The target is the cytotoxic translational repressor of a toxin-antitoxin stability system from Bacteroidota: MTAEIYLGEEFKRQFKRLAKKYRSLPADFKVLLQSLEADPIQGADLGNGMHKVRMAIASKGKGKSGGARVIAYHVFATHDHLEITLLTIYDKGELANVSDSYLKSLLAGLL

The starting binder is a nanobody, numbered sequentially rather than by an antibody scheme: QVQLVESGGGLVQPGGSLRLSCAASGRTSSLFEINWVRQPPGKGLEWVSGILLIIDDKTYADSVEGRFTIIRDNDKKMVYLQMTSLKTEDTAVYYCAKGYGDGNVEGLDYEGQGTQVTVSS

In silico complex, binder last:
């Protein structure tokens, strides 16, 4: 199976904001990308092709549970080719969870 | 798929300057980092510099920090390596590569022929 990763516009916006807050975020992001390349379908299944993936923020010092969450959207282009769009990222310390209506709005803006 | 092609090498005296170019083409939406690597004569590849494109986060090998600057022109899909205060030790074939460098060359992917930089009096 091959996977191709894309960054959604809200993900980019939130990533840039968090990177100003946490100096480790560039390196943390590379760890996430490598993890998704090795294991493309990971994290809690939210339904509708979405998964919630945990990402550590090293400068917080709280491991994956206390770091960030990334919402990933999966589309199988063929059975051997998966497209992953990172819809958004949030700091667990700022926001405990995201609403279904927010997730639907992100997906609608993508489609 | 993404293709990276480097150019701009040449012959320069010690203390001189050059600017290398890396042109990106193809499916650049899934290109997250561009790296410069080099191969000195008779030696293996070594990592030189990298840029994480989402925030222009730039990193440099200790041997070039303060002398080399990586520069991005997103409108032209170009990345440059501005080299100053060149030394004979900087003589190498230079490549731009995709993948995640983190101070080493393992896992970096380069397809170009490279561009020769020769620093000699």
């Amino acid at each position: 199976m091959t996977a191709e990763i894309y960054l959604g516009e809200e993900f980019k916006r939130q990533f840039k904001r968090l990177a100003k807050k946490y100096r480790s975020l560039p390196a943390d992001f590379k760890v996430l990308l490598q993890s998704l390349e090795a294991d493309p379908i990971q994290g809690a299944d939210l339904g509708n092709g979405m998964h919630k993936v945990r990402m550590a923020i090293a400068s917080k010092g709280k491991g994956k549970s206390g770091g960030a969450r990334v919402i990933a959207y999966h589309v199988f282009a063929t059975h051997d080719h998966l497209e992953i769009t990172l819809l958004t990222i949030y700091d667990k310390g700022e926001l405990a969870n995201v609403s279904d209506s927010y997730l639907k709005s992100l997906l609608a803006g993508l489609l | 798929q993404v293709q990276l092609v480097e150019s701009g090498g040449g012959l320069v005296q010690p203390g001189g300057s050059l600017r290398l170019s890396c042109a990106a083409s193809g499916r650049t939406s899934s290109l997250f980092e561009i790296n410069w690597v080099r191969q000195p004569p008779g030696k293996g590849l070594e990592w030189v510099s990298g840029i994480l494109l989402i925030i222009d986060d730039k990193t440099y090998a200790d041997s070039v920090e303060g002398r080399f600057t990586i520069i991005r022109d997103n409108d032209k899909k170009m990345v440059y390596l501005q080299m100053t205060s060149l030394k004979t030790e900087d003589t190498a074939v230079y490549y731009c590569a995709k993948g995640y460098g983190d101070g080493n060359v393992e896992g970096l992917d380069y397809e170009g022929q490279g561009t020769q930089v020769t620093v000699s009096s």

The site spans target strand residues Glu4 to Leu7 and neighbouring helices. Target Leu7, Phe15, Pro26, Phe29 and Leu33 offer nonpolar surface, while target Glu4, Lys12, Lys16, Lys30 and Glu37 carry charges.

All structures and changes in binding here come from computation, and none has been measured. Each step makes swaps in the template, the best binder so far, and they carry forward only if the variant ranks better.

What happens with tyrosine in place of Ser30, tryptophan in place of Ile54 and lysine in place of Asp57? Computed binding goes down sharply. In the template, Ser30 hydrogen-bonds to target Glu4, Asp57 rests on target Pro26, and Ile54 sits among target Phe11, Lys12, Phe15 and Phe29. The variant cannot be placed reliably, so crowding by the large tryptophan is only a possible cause.

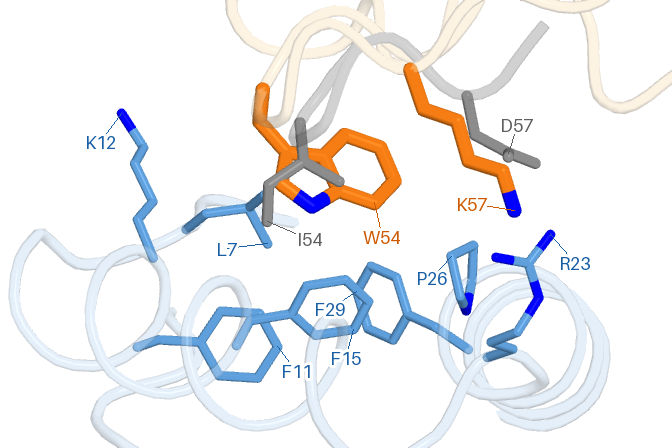
Tryptophan in place of Ile54 and lysine in place of Asp57 near target Phe15, Pro26 and Phe29, with old side chains gray, new ones orange and target residues blue. Only one of the repeated predictions is pictured each time, with dashes for its possible hydrogen bonds; some don't hold up in repeat predictions, and the text doesn't count them.

How does the binder fare with tyrosine in place of Phe32 and threonine in place of both Leu52 and Asp57? It ranks worse. Tyr32 keeps target Leu7 and Leu33 but trades target Ile5 for Phe29 and Lys30. Leu52 lies against target Pro26, Phe29 and Lys30, whereas Thr52 makes no lasting contact, and Thr57 only grazes target Pro26. Lost nonpolar packing may outweigh a new backbone hydrogen bond between binder Ser29 and target Leu7.

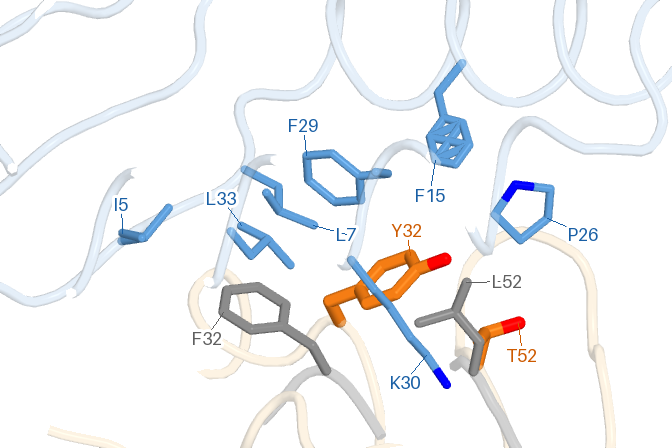
Tyrosine in place of Phe32 and threonine in place of Leu52, with target Leu7, Pro26, Phe29 and Leu33.

What about glutamate in place of Arg27, proline in place of Ser30 and phenylalanine in place of Tyr100? Computed binding is about unchanged, and the template stays. Target Glu4 loses its salt bridge from Arg27 and its hydrogen bond from Ser30, but Pro30 lies along target Glu4, Ile5 and Tyr6. Phe100 meets target Lys30 and Leu33, without a hydroxyl for target Glu37. These polar links may be dispensable, or new packing may offset their loss.

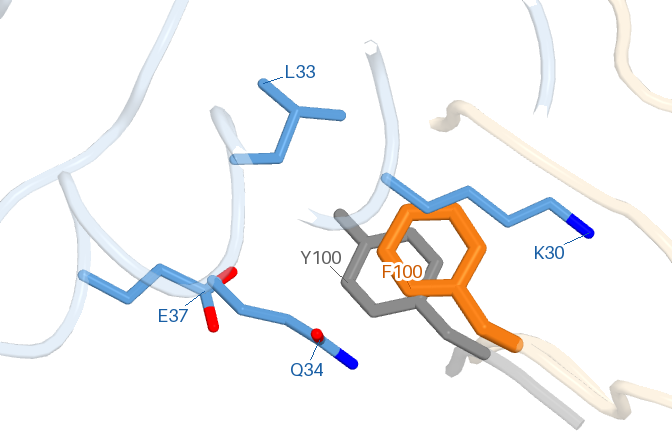
Phenylalanine in place of Tyr100, with target Lys30, Leu33, Gln34 and Glu37.

What follows from valine in place of Ile55 and aspartate in place of Tyr100? By the model, the variant is less likely to bind. Val55 keeps target Phe15, Lys16 and Pro26 but misses target Ala19. Asp100 forms a salt bridge with target Lys30 and a hydrogen bond with target Gln34, which may not repay losing the ring against target Leu33. Binder Arg27 also loses its bridge to target Glu4.

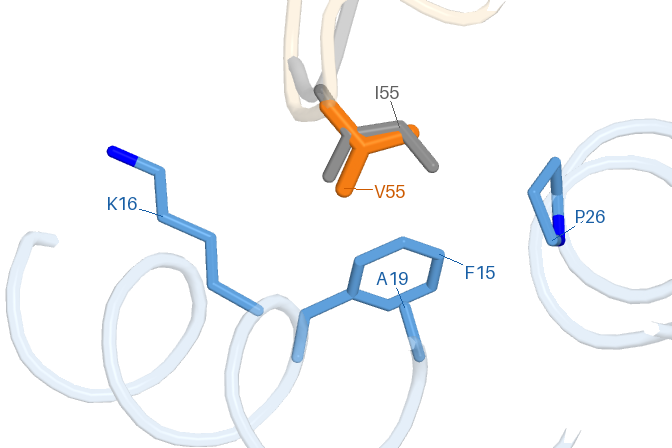
Valine in place of Ile55, with target Phe15, Lys16, Ala19 and Pro26.

And arginine in place of Ser30, glutamine in place of Ile54 and alanine in place of Ile55? This ranks far worse, and the model finds no dependable arrangement. Both template isoleucines touch target Phe15. A polar amide and a lone methyl group would probably cover that ring poorly, though the swap at binder position 30 may contribute.

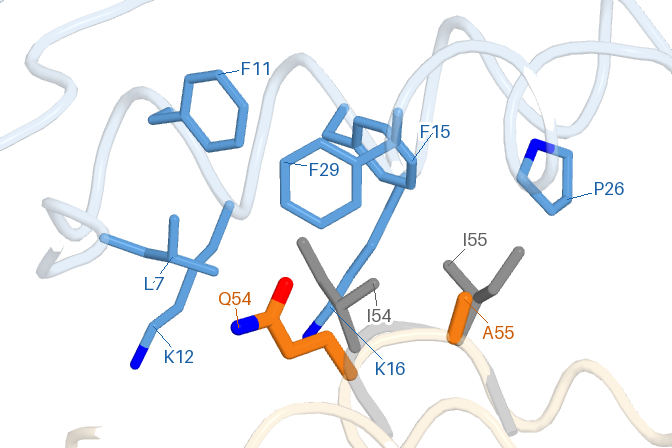
Glutamine in place of Ile54 and alanine in place of Ile55, overlaid on the template's pose near target Phe15 and Phe29.

What do tyrosine in place of Arg27 and aspartate in place of Ile54 do? Computed binding drops steeply, leaving the new contacts uncertain. Tyrosine cannot reproduce the salt bridge to target Glu4, and aspartate would bring a charge among target Phe11, Phe15 and Phe29. Stripping water from a carboxylate is costly, which makes that a plausible cause.

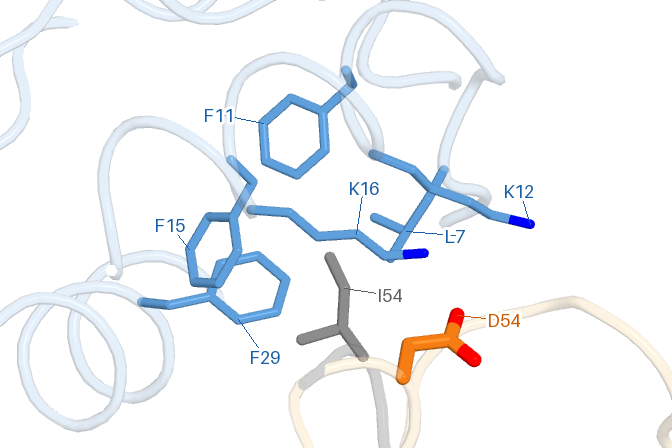
Aspartate in place of Ile54, overlaid on the template's pose near target Phe11, Phe15 and Phe29.

How do valine in place of Asp57 and phenylalanine in place of Tyr100 compare with the template? The pair ranks worse. Val57 only brushes target Pro26, where the aspartate sits steadily, and Phe100 again touches target Lys30 and Leu33 without bonding to target Glu37. Since Phe100 also appears in the neutral step, suspicion leans toward valine, but neither swap is tested alone.

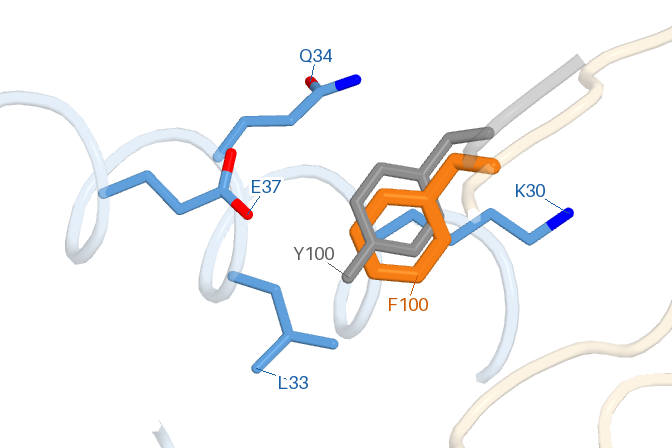
Phenylalanine in place of Tyr100, beside target Lys30, Leu33 and Glu37.

What comes of tryptophan in place of Phe32 and phenylalanine in place of both Leu52 and Asp102? Computed binding goes down. Phe32 normally fits against target Ile5, Leu7 and Leu33, Leu52 against target Pro26 and Phe29, and Asp102 pairs with target Lys30. The swaps add bulk and remove a charge, but the modelled complex is too uncertain to show which matters.

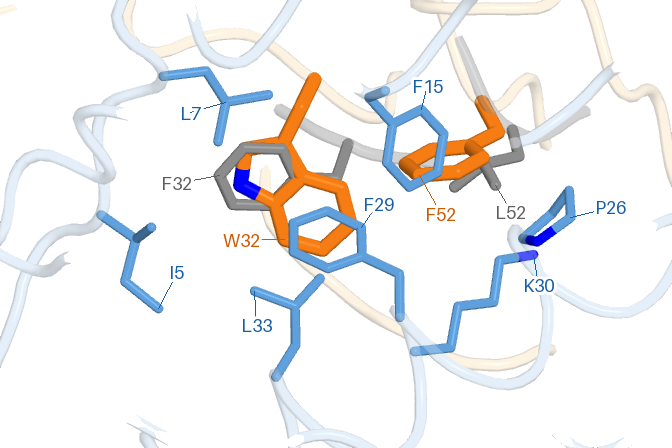
Phenylalanine in place of Leu52 and tryptophan in place of Phe32, with target Leu7, Phe29 and Leu33.

What if the binder carries arginine in place of Leu52, tyrosine in place of Asp57 and phenylalanine in place of Tyr100? The model finds it far less likely to bind and gives it no settled position. Arginine would put a positive charge where leucine meets target Pro26, Phe29 and Lys30, perhaps spoiling the packing and repelling the lysine. The other swaps may add to the loss.

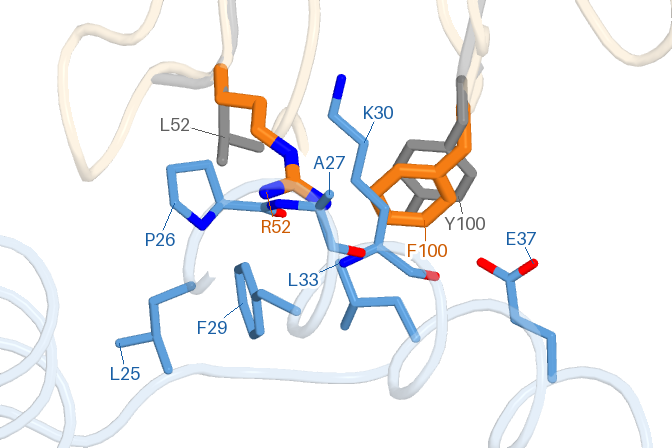
Phenylalanine in place of Tyr100 and arginine in place of Leu52, overlaid on the template's pose near target Pro26, Lys30 and Leu33.

Where do lysine in place of Glu33 and arginine in place of Tyr100 lead? Computed binding falls a long way, and no trustworthy complex emerges. Binder Glu33 forms a salt bridge with target Lys30 in the template, so reversing its charge probably turns attraction into repulsion. Arg100 adds more positive charge nearby and removes the ring that covers target Leu33.

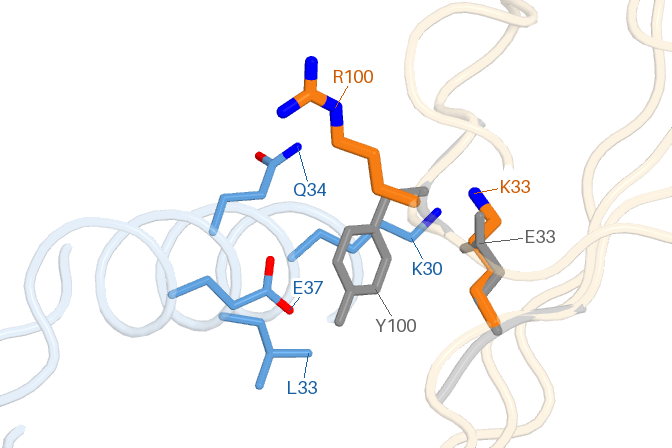
Arginine in place of Tyr100 and lysine in place of Glu33, overlaid on the template's pose near target Lys30 and Glu37.

What is the effect of arginine in place of Ser29 and asparagine in place of Tyr100? The variant ranks worse. Arg29 touches target Tyr6, as serine does. Asn100 hydrogen-bonds to the backbone of target Lys30 but gives up target Leu33, Gln34 and Glu37, while binder Leu52 and Ile54 each lose some packing. A small polar residue again seems a poor substitute for the ring.

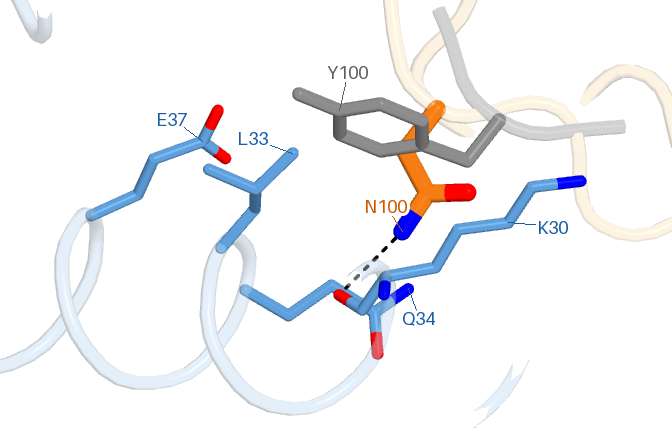
Asparagine in place of Tyr100, with target Lys30, Leu33, Gln34 and Glu37.

How about glycine in place of Ser29, lysine in place of Ile55 and proline in place of Tyr100? Binding becomes far less likely, by the model, and the new contacts cannot be read reliably. Ile55 lies against target Phe15, Lys16, Ala19 and Pro26, where a lysine would face nonpolar surface and a like charge. Proline removes the aromatic ring and may also bend its loop.

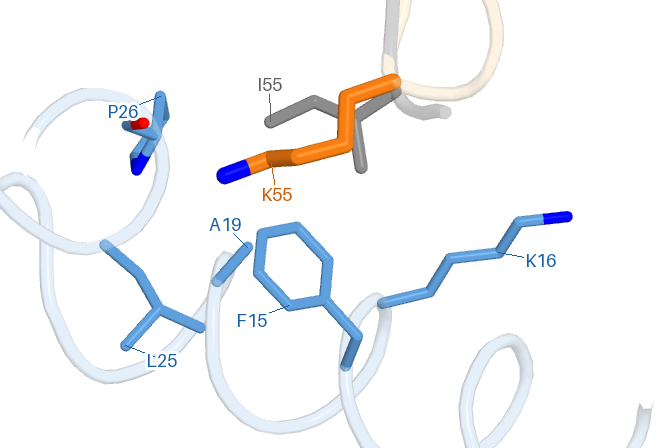
Lysine in place of Ile55, overlaid on the template's pose near target Phe15, Lys16 and Ala19.

What happens with tyrosine in place of Phe32 and serine in place of Tyr100? This ranks far worse, with no convincing placement on the target. Both original rings touch target Leu33. Adding a hydroxyl to one and removing the other plausibly leaves that nonpolar patch poorly matched.

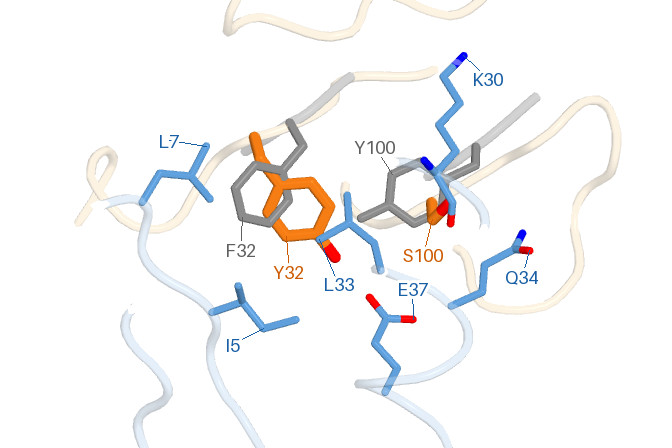
Tyrosine in place of Phe32 and serine in place of Tyr100, with target Ile5, Leu7 and Leu33.

What does serine in place of both Gly101 and Asn104 do? Computed binding goes up, and this variant becomes the template. Gly101 has no lasting contact, whereas Ser101 makes a backbone hydrogen bond with target Lys30. Serine is less flexible than glycine and may steady the loop. Binder position 104 has no regular partner before or after, so contacts cannot explain any part it plays.

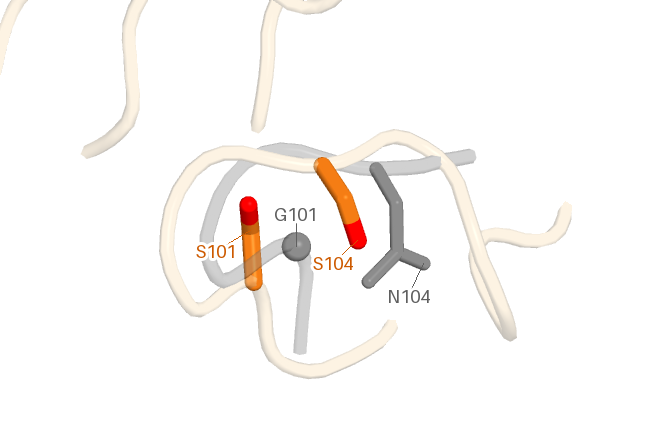
Serine in place of Gly101 and Asn104, with no target residue near enough to draw.

How does the binder fare with leucine in place of Phe32 and valine in place of both Ile54 and Ile55? It ranks better, and all three swaps are kept. Leu32 retains target Ile5, Leu7 and Leu33. Val54 holds target Leu7, Lys12 and Phe15 while releasing target Phe11 and Phe29; Val55 holds target Phe15 and Lys16 while releasing target Pro26. Binder Arg27 gains a salt bridge to target Glu83, and Tyr100 trades its hydrogen bond to target Glu37 for a backbone one with target Gln34. Smaller nonpolar side chains may let the whole face settle more comfortably.

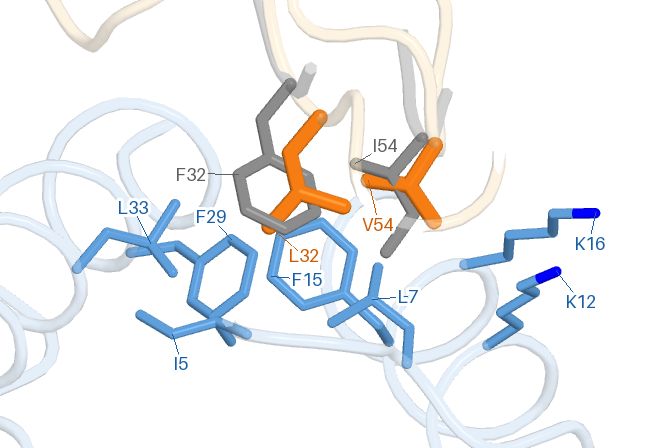
Valine in place of Ile54 and leucine in place of Phe32, with target Ile5, Leu7, Phe15 and Leu33.

What follows from glycine in place of Ser29, isoleucine in place of Leu31 and threonine in place of Asp109? The model makes this variant more likely to bind, so it is the new template. Ser29 rests on target Tyr6, while Gly29 only skims target Ile5 and Tyr6. Binder positions 31 and 109 have no stable target contact in either version. The contacts do not explain the gain.

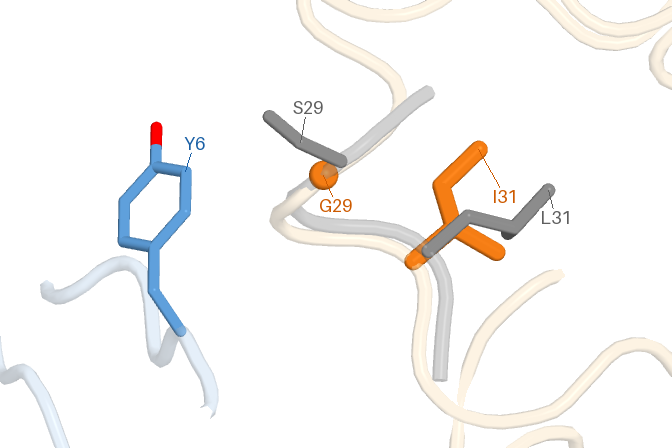
Glycine in place of Ser29 and isoleucine in place of Leu31, with target Tyr6.

What about lysine in place of Arg27, aspartate in place of Val54 and isoleucine in place of Asp57? Computed binding goes down greatly, and the template stays. Lys27 pairs with target Glu4, giving up arginine's links to target Tyr6 and Glu83. Asp54 keeps target Leu7 and Lys12 but loses target Phe15, although Ile57 now reaches that ring. Binder Leu52 also leaves target Phe29. Charge at binder position 54 is again a likely, though unisolated, cause.

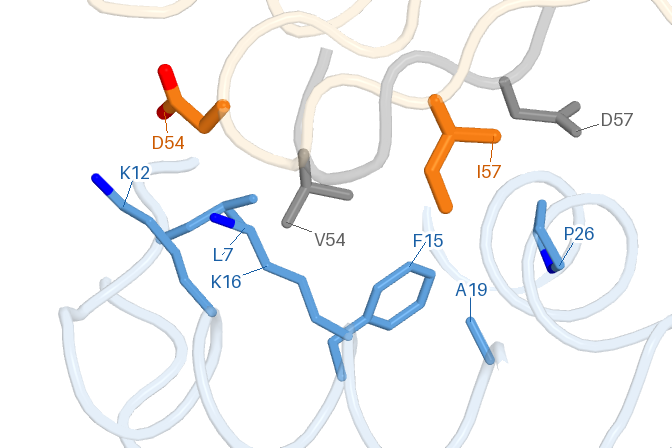
Aspartate in place of Val54 and isoleucine in place of Asp57, with target Leu7, Lys12, Phe15 and Pro26.

The best design carries Gly29, Ile31, Leu32, Val54, Val55, Ser101, Ser104 and Thr109, has a confidently predicted interface, and ranks far better than the start: QVQLVESGGGLVQPGGSLRLSCAASGRTGSILEINWVRQPPGKGLEWVSGILLVVDDKTYADSVEGRFTIIRDNDKKMVYLQMTSLKTEDTAVYYCAKGYSDGSVEGLTYEGQGTQVTVSS

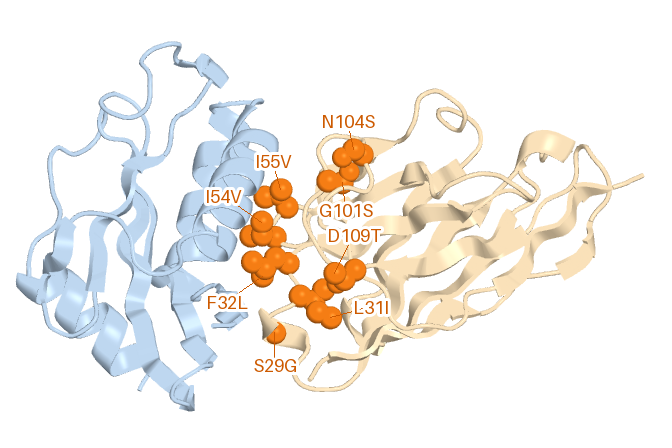
The whole final complex, with the target pale blue, the binder pale orange and side chains that differ from the start as orange spheres.

Because the swaps come in groups, preferences at single positions are inferences. The predictions favor a core of modest nonpolar side chains: Leu32 against target Ile5, Leu7 and Leu33, Leu52 against target Pro26 and Phe29, and Val54 and Val55 around target Phe15. Beside this core they favor an aromatic residue at binder position 100, with tyrosine lying along target Lys30, Leu33, Gln34 and Glu37. Target Lys30 is best met by binder Glu33 and a backbone hydrogen bond involving Ser101.

At the edges, binder Arg27 reaches target Tyr6 and Glu83, and Ser30 touches target Glu4 and Tyr6, though both positions seem to tolerate some change. Binder Asp57, on target Pro26, is worth keeping, since every variant that replaces it ranks worse. The predictions argue against larger rings at binder positions 32, 52 and 54, polar or charged groups at 52, 54 and 55, positive charge facing target Lys30, and loss of the ring at binder position 100.